Mutations in a nanobody directed at a DUF892 family protein

Target, a DUF892 family protein from Chitinophagaceae: MTEEDARFYRLAALLNEAILHDFESVVRLLYRVDVPEKKVRAALAENNADAGTVLARLLLEREREKAASRARYRMPDEDIPEDERW

Starting nanobody, numbered sequentially along the chain: QVQLQESGGGLVQAGGSLRLSCAASGRISDFFAIGWYRQAPGKERELVATILIERNAVYADSVRGRFTIARDNAKNTVYLQMNSLNPEDTAVYYCNAGPSFSRPTGSNNYWGQGTQVTVSS

The two are predicted to dock like this:
């Protein structure tokens, strides 16, 4: 089991628990991480996995997308695009 | 603003079944979740079952296998089929919708007035 696999399972378990006990926090997290509603709707509509697992996958995919975008724009160490910093 | 109207509660013998309905004035497909909570006297309100988006159902452990949640977008209604009822299922059952994932935060969590379910032993 890789470290990324362990992180995934921990996140999925936390999300499943939060869906039951603090659902608004789950929605706020998806909004903060900028997971598009369209992707959330499609994944939950098409998947038989539990909701925490589905949402964890979306969150980690979004993080990987952001990291890949940042790595592609990484130039000599003083040139970071302003739009990616806010 | 969305209004939710529950129906289908009542008195039933242990082992029996009831079907609750929740009719919404707004489109239920606009909400991230729509489902049911319950509150027994002296206890905290607890989640019973909810549908995330189209069909991803989440159930409390205490009702899994006995209760089934379903939605009918054409009738703008969510149903809770309750089978193998026992006295510990006695509670006021509340319909809940929200929040809208694509809308600004705020009071995006809507509740019905509740319907009483009483299961006699």
């Amino acid at each position: 089991m890789t470290e990324e696999d362990a992180r995934f399972y921990r996140l999925a378990a936390l999300l499943n628990e939060a869906i039951l006990h603090d659902f608004e926090s789950v929605v706020r997290l998806l909004y903060r991480v900028d997971v598009p509603e369209k992707k959330v709707r499609a994944a939950l509509a098409e998947n038989n996995a539990d909701a925490g697992t589905v949402l964890a996958r979306l969150l980690l995919e979004r993080e990987r997308e952001k990291a890949a975008s940042r790595a592609r724009y990484r130039m000599p160490d003083e040139d970071i695009p302003e739009d990616e910093r806010w | 603003q969305v209004q939710l109207q529950e129906s289908g509660g009542g008195l039933v013998q242990a082992g029996g079944s009831l079907r609750l309905s929740c009719a919404a004035s707004g489109r239920i497909s606009d909400f991230f979740a729509i489902g049911w909570y319950r509150q027994a006297p002296g206890k905290e309100r607890e989640l019973v079952a909810t549908i995330l988006i189209e069909r991803n159902a989440v159930y409390a452990d205490s009702v899994r296998g006995r209760f089934t949640i379903a939605r009918d977008n054409a009738k703008n209604t969510v149903y809770l089929q309750m089978n193998s009822l026992n006295p510990e299922d006695t509670a006021v059952y509340y319909c809940n919708a929200g929040p809208s994932f694509s809308r600004p935060t705020g009071s995006n969590n809507y509740w019905g007035q509740g319907t009483q379910v009483t299961v006699s032993s």

All structures and binding changes described here are computed predictions, not experimental observations.

1. F32R and G98S are made in the starting binder, the first template. CDR1 Phe32 rests against target Phe23, Val27, Leu30, Val40 and Leu44, while CDR3 Gly98 grazes Phe23. Were the binder to take on both, the predicted result would be weaker binding. No reliable pose emerges. A charge in this hydrophobic patch is a plausible cause, though the mutations are not separated.

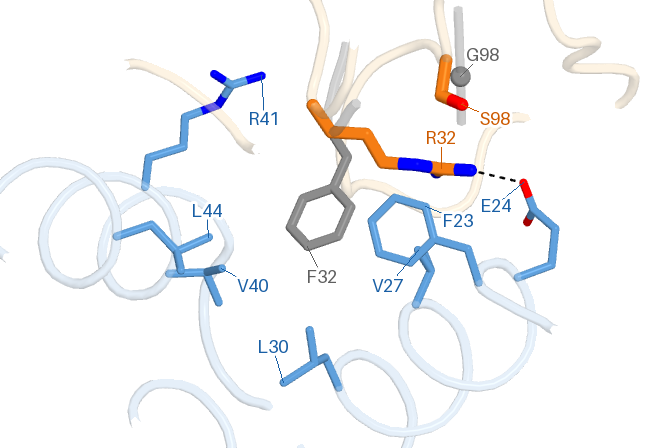
F32R and G98S near target Phe23, Val27 and Leu44, with old side chains gray, new ones orange and target residues blue. These views use one predicted model apiece and draw its polar contacts as dashes; the text follows the consensus of the predictions, so the two can differ.

2. V58F enlarges a CDR2 valine that touches target Ile19. If it is made, the binder is expected to bind worse. The complex cannot be modelled with confidence, perhaps because a rigid ring is too bulky here.

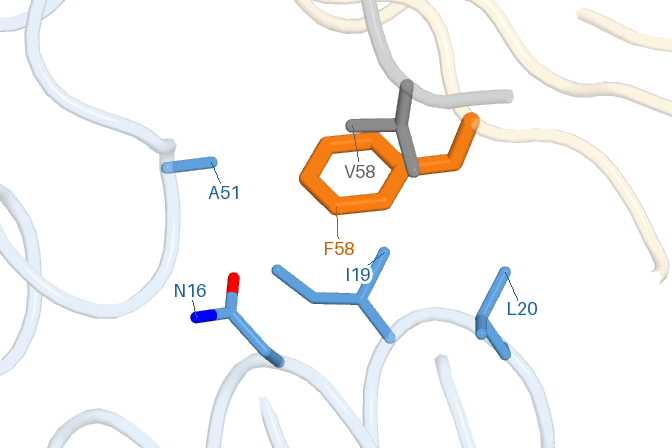
V58F with target Asn16, Ile19, Leu20 and Ala51.

3. F101H replaces a CDR3 ring lying against target Val27, Leu30, Glu37 and Val40. Applied to this binder, it is predicted to be detrimental. The variant has no dependable pose, suggesting that this largely nonpolar surface needs hydrophobicity as well as a ring.

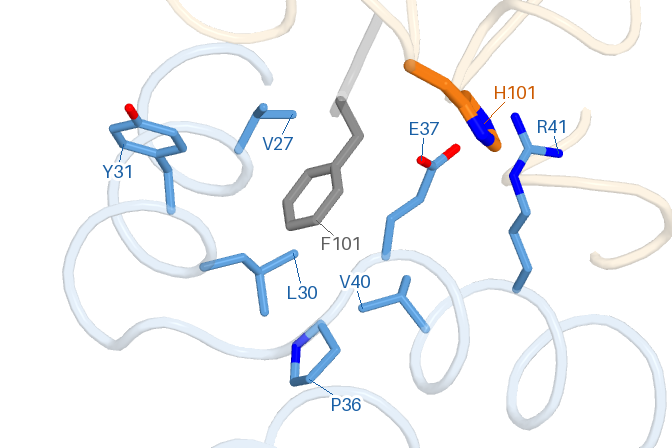
F101H, laid onto the template's pose, with target Val27, Leu30, Glu37 and Val40.

4. G98Y adds a side chain where the binder only brushes target Phe23. In simulations, this variant binds far more favorably and becomes the template. Tyr98 packs against target Phe23, Glu24 and Val27 and hydrogen-bonds to Glu24, probably filling space that glycine leaves empty. Binder Ser100 gains a hydrogen bond to target Glu37. The backbones of binder Asp30 and Pro99 take over from Ser29 in bonding to target Arg41, and Pro99 leaves Val27.

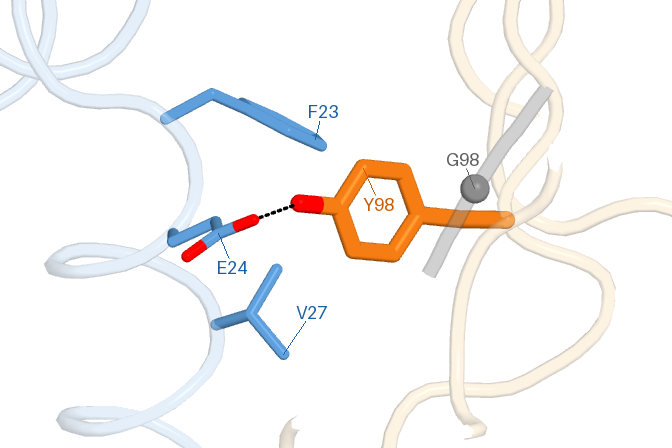
G98Y with target Phe23, Glu24 and Val27.

5. V58L and T105A alter the binder valine now touching target Ile19 and Leu20, and a CDR3 threonine with no stable contact. If tested, the pair should come out about level with the template, which is kept. Leu58 touches only Ile19, and Ala105 remains free. Flexible leucine apparently fits where phenylalanine does not.

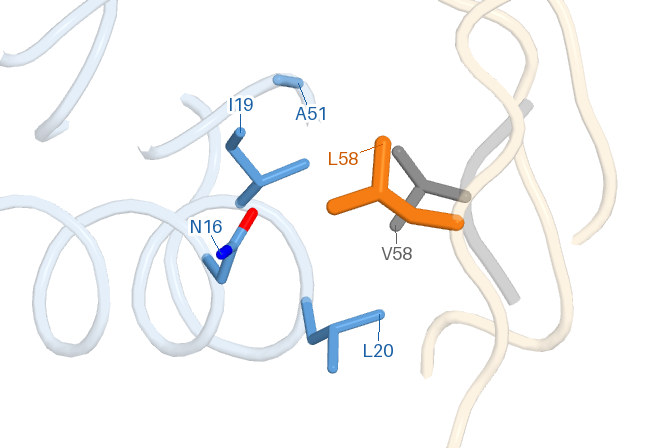
V58L with target Asn16, Ile19, Leu20 and Ala51.

6. Y59I changes a CDR2 residue skimming target Leu20, and P99R a CDR3 residue whose backbone bonds to target Arg41. The variant gives a predicted affinity gain and is carried forward. Both positions keep their contacts. Elsewhere, binder Phe32, Leu47 and Phe101 gain packing against target Val27, Ile19 and Tyr31, respectively, while binder Tyr98 loses its Glu24 bond. Removing proline may let the loop settle differently.

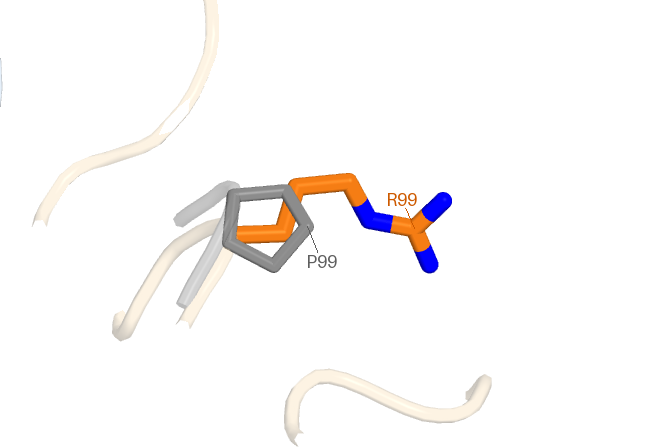
P99R, with no target residue close enough to be drawn.

7. A33S and S107E replace a CDR1 alanine touching target Phe23 and a CDR3 serine with no lasting contact. Were the binder to adopt them, a loss of binding would be expected, so neither is kept. Ser33 scarcely reaches Phe23, binder Phe32 leaves Val27, and Glu107 finds no partner. A hydroxyl may suit the Phe23 ring less than a plain methyl does, though S107E could also contribute.

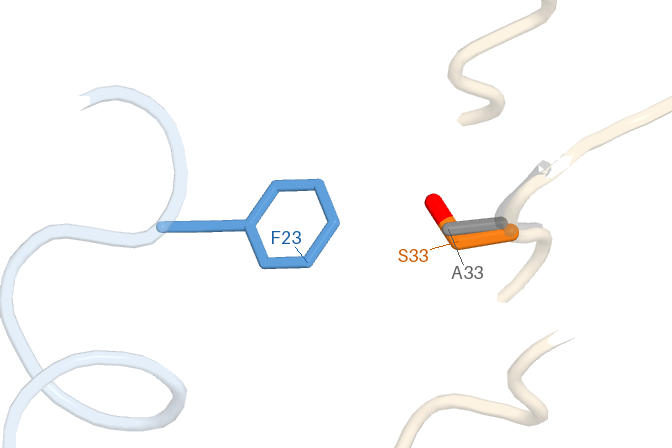
A33S with target Phe23.

8. D30E lengthens a CDR1 residue whose backbone bonds to target Arg41, and L52F enlarges a CDR2 residue against target Phe23 and Leu44. If both are made, the binder is predicted to bind worse than the template. Glu30 keeps the bond and Phe52 adds target Ile19 and Ala51, but binder Ile53 loses Ala45. The ring may displace its own loop, so wider contact need not mean a better fit.

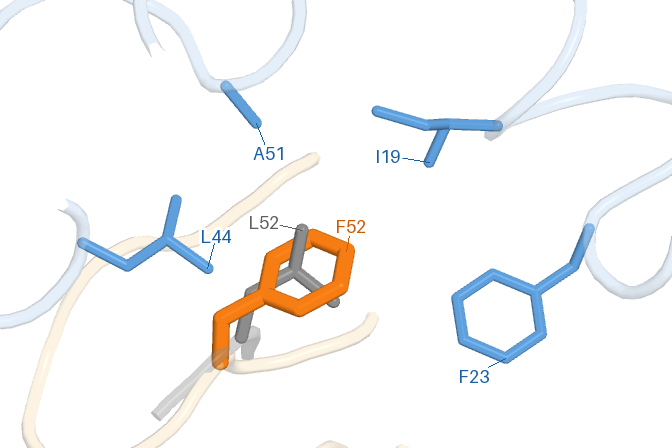
L52F with target Ile19, Phe23, Leu44 and Ala51.

9. R55Q and R99T remove binder arginines. Arg55, in CDR2, hydrogen-bonds to the backbone of target Ala45 and Glu46, while Arg99 bonds through its own backbone to Arg41. Together they are predicted to be detrimental and are dropped. Thr99 keeps its bond, but Gln55 only grazes target Ala45 and Asn47, and the packing gained in variant 6 disappears despite new contacts nearby. Glutamine may be too short to reach the carbonyls at this helix end.

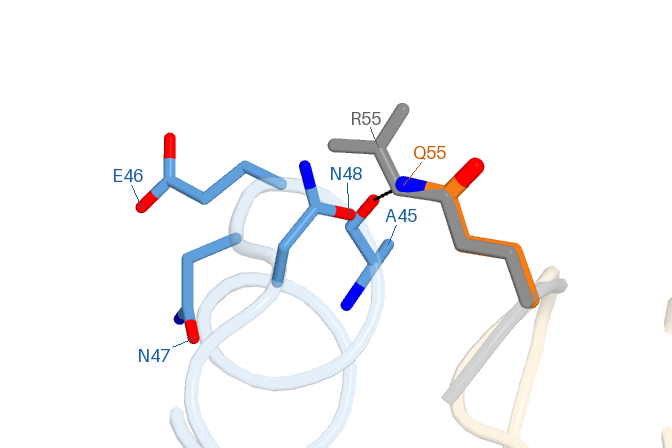
R55Q with target Ala45, Glu46, Asn47 and Asn48.

10. I59Y restores the original residue where the binder skims target Leu20. In simulations, the variant binds about as favorably as the template, which retains Ile59. Tyrosine makes the same marginal contact, pointing to P99R as the source of the gain in variant 6.

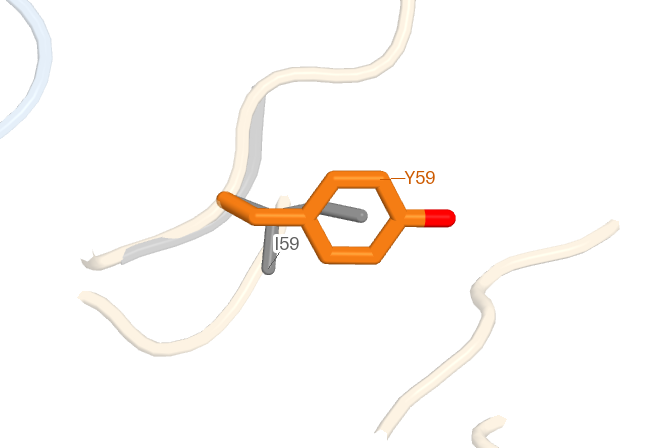
I59Y, with no target residue near enough to be shown.

11. F32H and F101V change binder rings that both touch target Val27 and Val40. Phe32 also covers Phe23 and Leu44, while Phe101 covers Leu30, Tyr31 and Glu37. If tested, the pair should fall far behind the template. No credible pose is found. Making one ring polar and replacing the other with a small side chain probably dismantles the hydrophobic core of the interface.

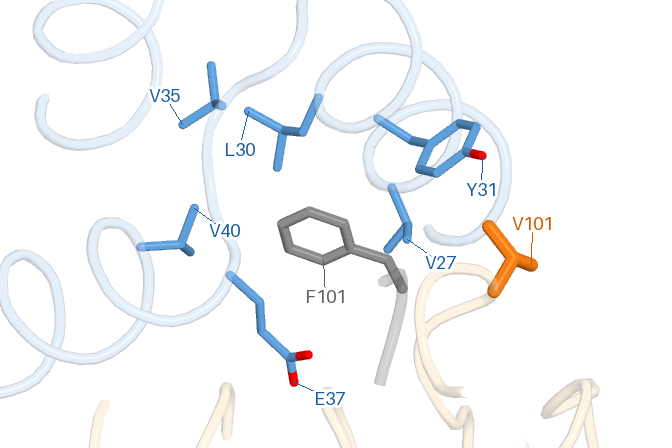
F101V with target Val27, Leu30, Tyr31, Glu37 and Val40.

12. I53V trims a CDR2 residue against target Arg41, Leu44 and Ala45, and S102R replaces a CDR3 serine hydrogen-bonded to target Glu37. Predicted affinity is about unchanged, and the template stays. Val53 loses Ala45, Arg102 only brushes Tyr31 and Glu37, and binder Phe32 leaves Val27. The contacts do not explain why these losses cost so little.

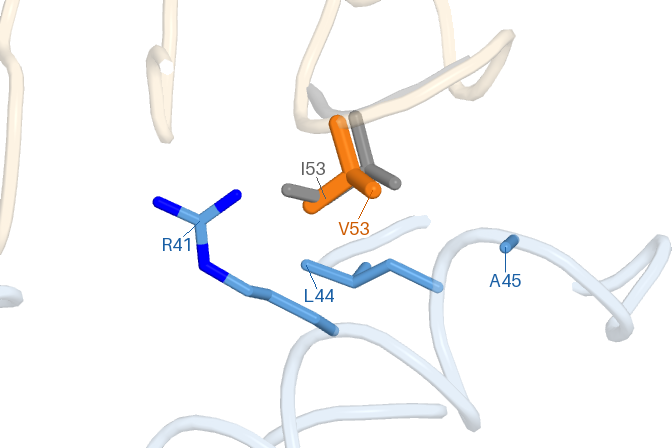
I53V with target Arg41, Leu44 and Ala45.

13. F31L changes a CDR1 residue grazing target Arg41, and I53A further shortens the side chain against Arg41, Leu44 and Ala45. Were the binder to take on both, the predicted result would be improved binding, and this variant becomes the template. The Leu31 backbone bonds to Arg41, and Ala53 retains Arg41 and Leu44. Binder Phe32 gains packing on Arg41, and binder Arg55 gains it on Ala45 while losing its Glu46 bond. Smaller side chains may allow a closer approach, although binder Asp61 now nears the like-charged target Glu17. Neither mutation can be credited alone.

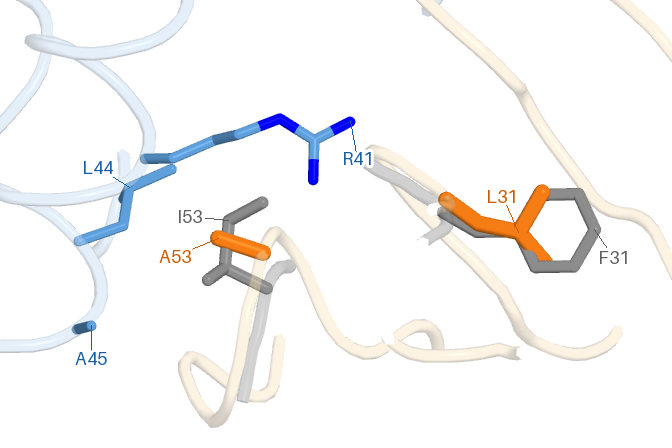
I53A and F31L with target Arg41, Leu44 and Ala45.

14. F32W enlarges the binder ring set among target Phe23, Val27, Val40, Arg41 and Leu44, and N109S shortens a CDR3 residue bonded to target Glu24. If both are made, the binder is expected to bind worse, so the template stands. Trp32 retains only Phe23, and binder Leu31 loses its Arg41 bond. Ser109 hardly reaches Glu24, which binder Tyr98 engages instead. Tryptophan seems too large to sit where phenylalanine does.

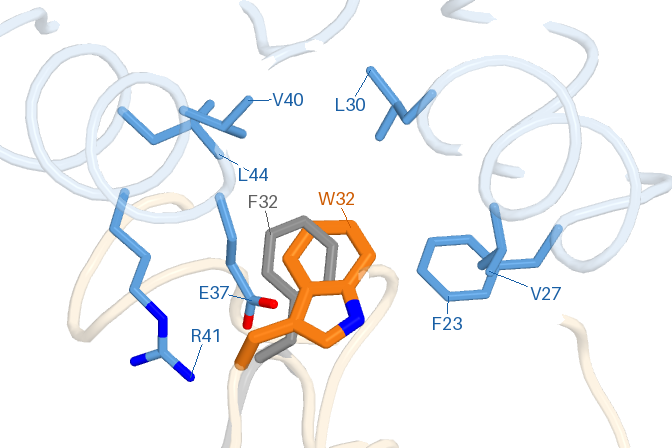
F32W with target Phe23, Val27, Val40, Arg41 and Leu44.

15. D30Y replaces the binder aspartate whose backbone bonds to target Arg41. Applied to the template, it is predicted to be neutral and is not kept. Tyr30 makes the same bond, which presumably depends little on the side chain.

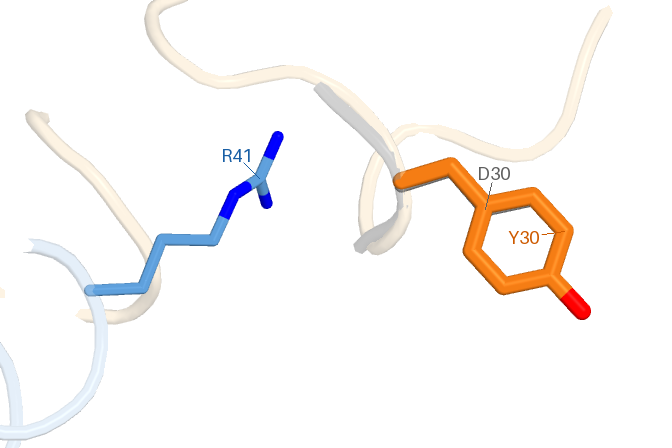
D30Y with target Arg41.

16. D30S alters that same backbone-bonded position, and A53V enlarges the binder alanine against target Arg41 and Leu44. In simulations, the variant binds about as favorably as the template, which is retained. Both positions keep their contacts. Binder Glu54 gains packing on target Ala45 as Arg55 loses it, and binder Leu31 loses its Arg41 bond. Position 53 appears to accept either small residue.

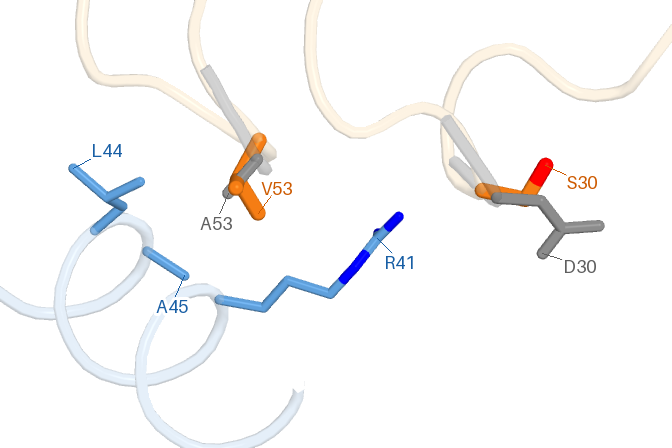
A53V and D30S with target Arg41, Leu44 and Ala45.

17. P104I replaces a CDR3 proline resting on target Tyr31. If tested, it should come out level with the template, so proline stays. Ile104 rests on the same ring, suggesting that another nonpolar side chain serves equally well.

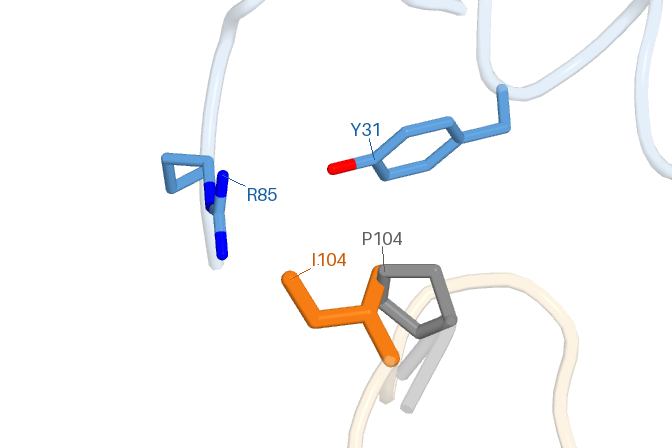
P104I with target Tyr31 and Arg85.

18. N56D charges a CDR2 residue that touches target Leu44 and Ala51 and bonds to the Ala49 backbone, while P104M alters the binder's contact with Tyr31. The variant gives a predicted affinity loss and is set aside. Met104 still touches Tyr31, but Asp56 disengages. Binder Arg55 shifts its bond from Ala45 to Ala49, and binder Leu47 and Leu52 lose packing. N56D is the likelier cause, since aspartate cannot donate a hydrogen bond to a carbonyl and lies near target Asp50.

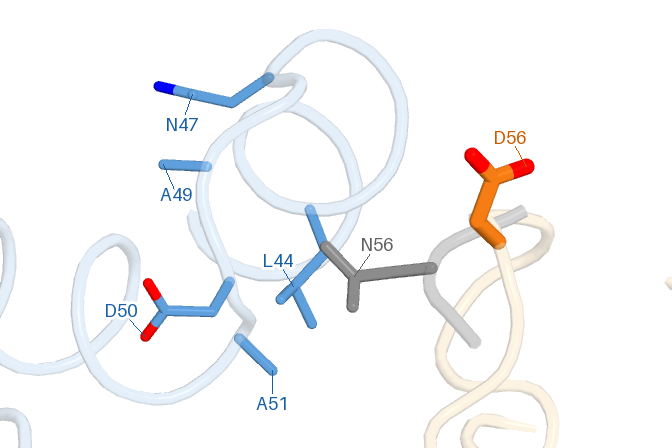
N56D with target Leu44, Asn47, Ala49, Asp50 and Ala51.

The best design is variant 13, carrying F31L, I53A, Y59I, G98Y and P99R. It is predicted to bind far better than the start, with a confidently modelled interface.

Final sequence: QVQLQESGGGLVQAGGSLRLSCAASGRISDLFAIGWYRQAPGKERELVATILAERNAVIADSVRGRFTIARDNAKNTVYLQMNSLNPEDTAVYYCNAYRSFSRPTGSNNYWGQGTQVTVSS

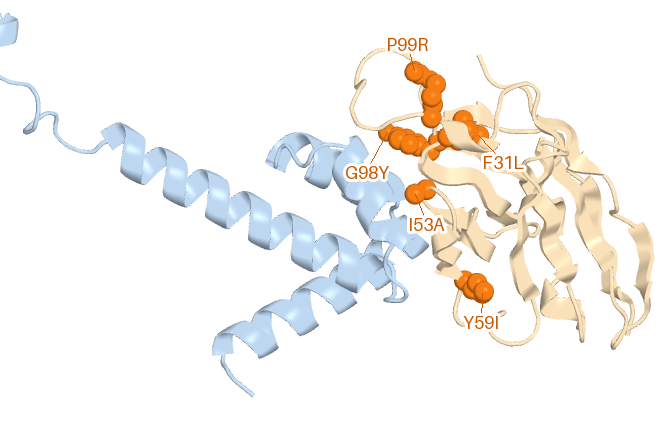
The final complex, with the target pale blue, the binder pale orange and side chains that differ from the start as orange spheres.

The predictions favor a binder that covers the target's hydrophobic surface from Phe23 and Val27 to Val40 and Leu44, using phenylalanine at binder positions 32 and 101 and tyrosine at 98. Around these rings they favor modest nonpolar side chains: alanine at 33, leucine at 52, alanine or valine at 53, and valine or leucine at 58.

At the polar rim, the favored design meets target Arg41 with the backbone of residues 30, 31 and 99, with arginine preferred to proline at 99. Binder Arg55 and Asn56 bond to the target backbone at Ala45 and Ala49. Binder Ser100 and Ser102 engage target Glu37, though Ser102 appears replaceable, and Asn109 engages Glu24. Binder positions 30, 59 and 104 tolerate some variety.

The predictions disfavor histidine at 101 and phenylalanine at 58. On the weaker evidence of paired mutations, they also disfavor polar residues at 32 and 33, larger side chains at 32 and 52, valine at 101, glutamine at 55 and a negative charge at 56.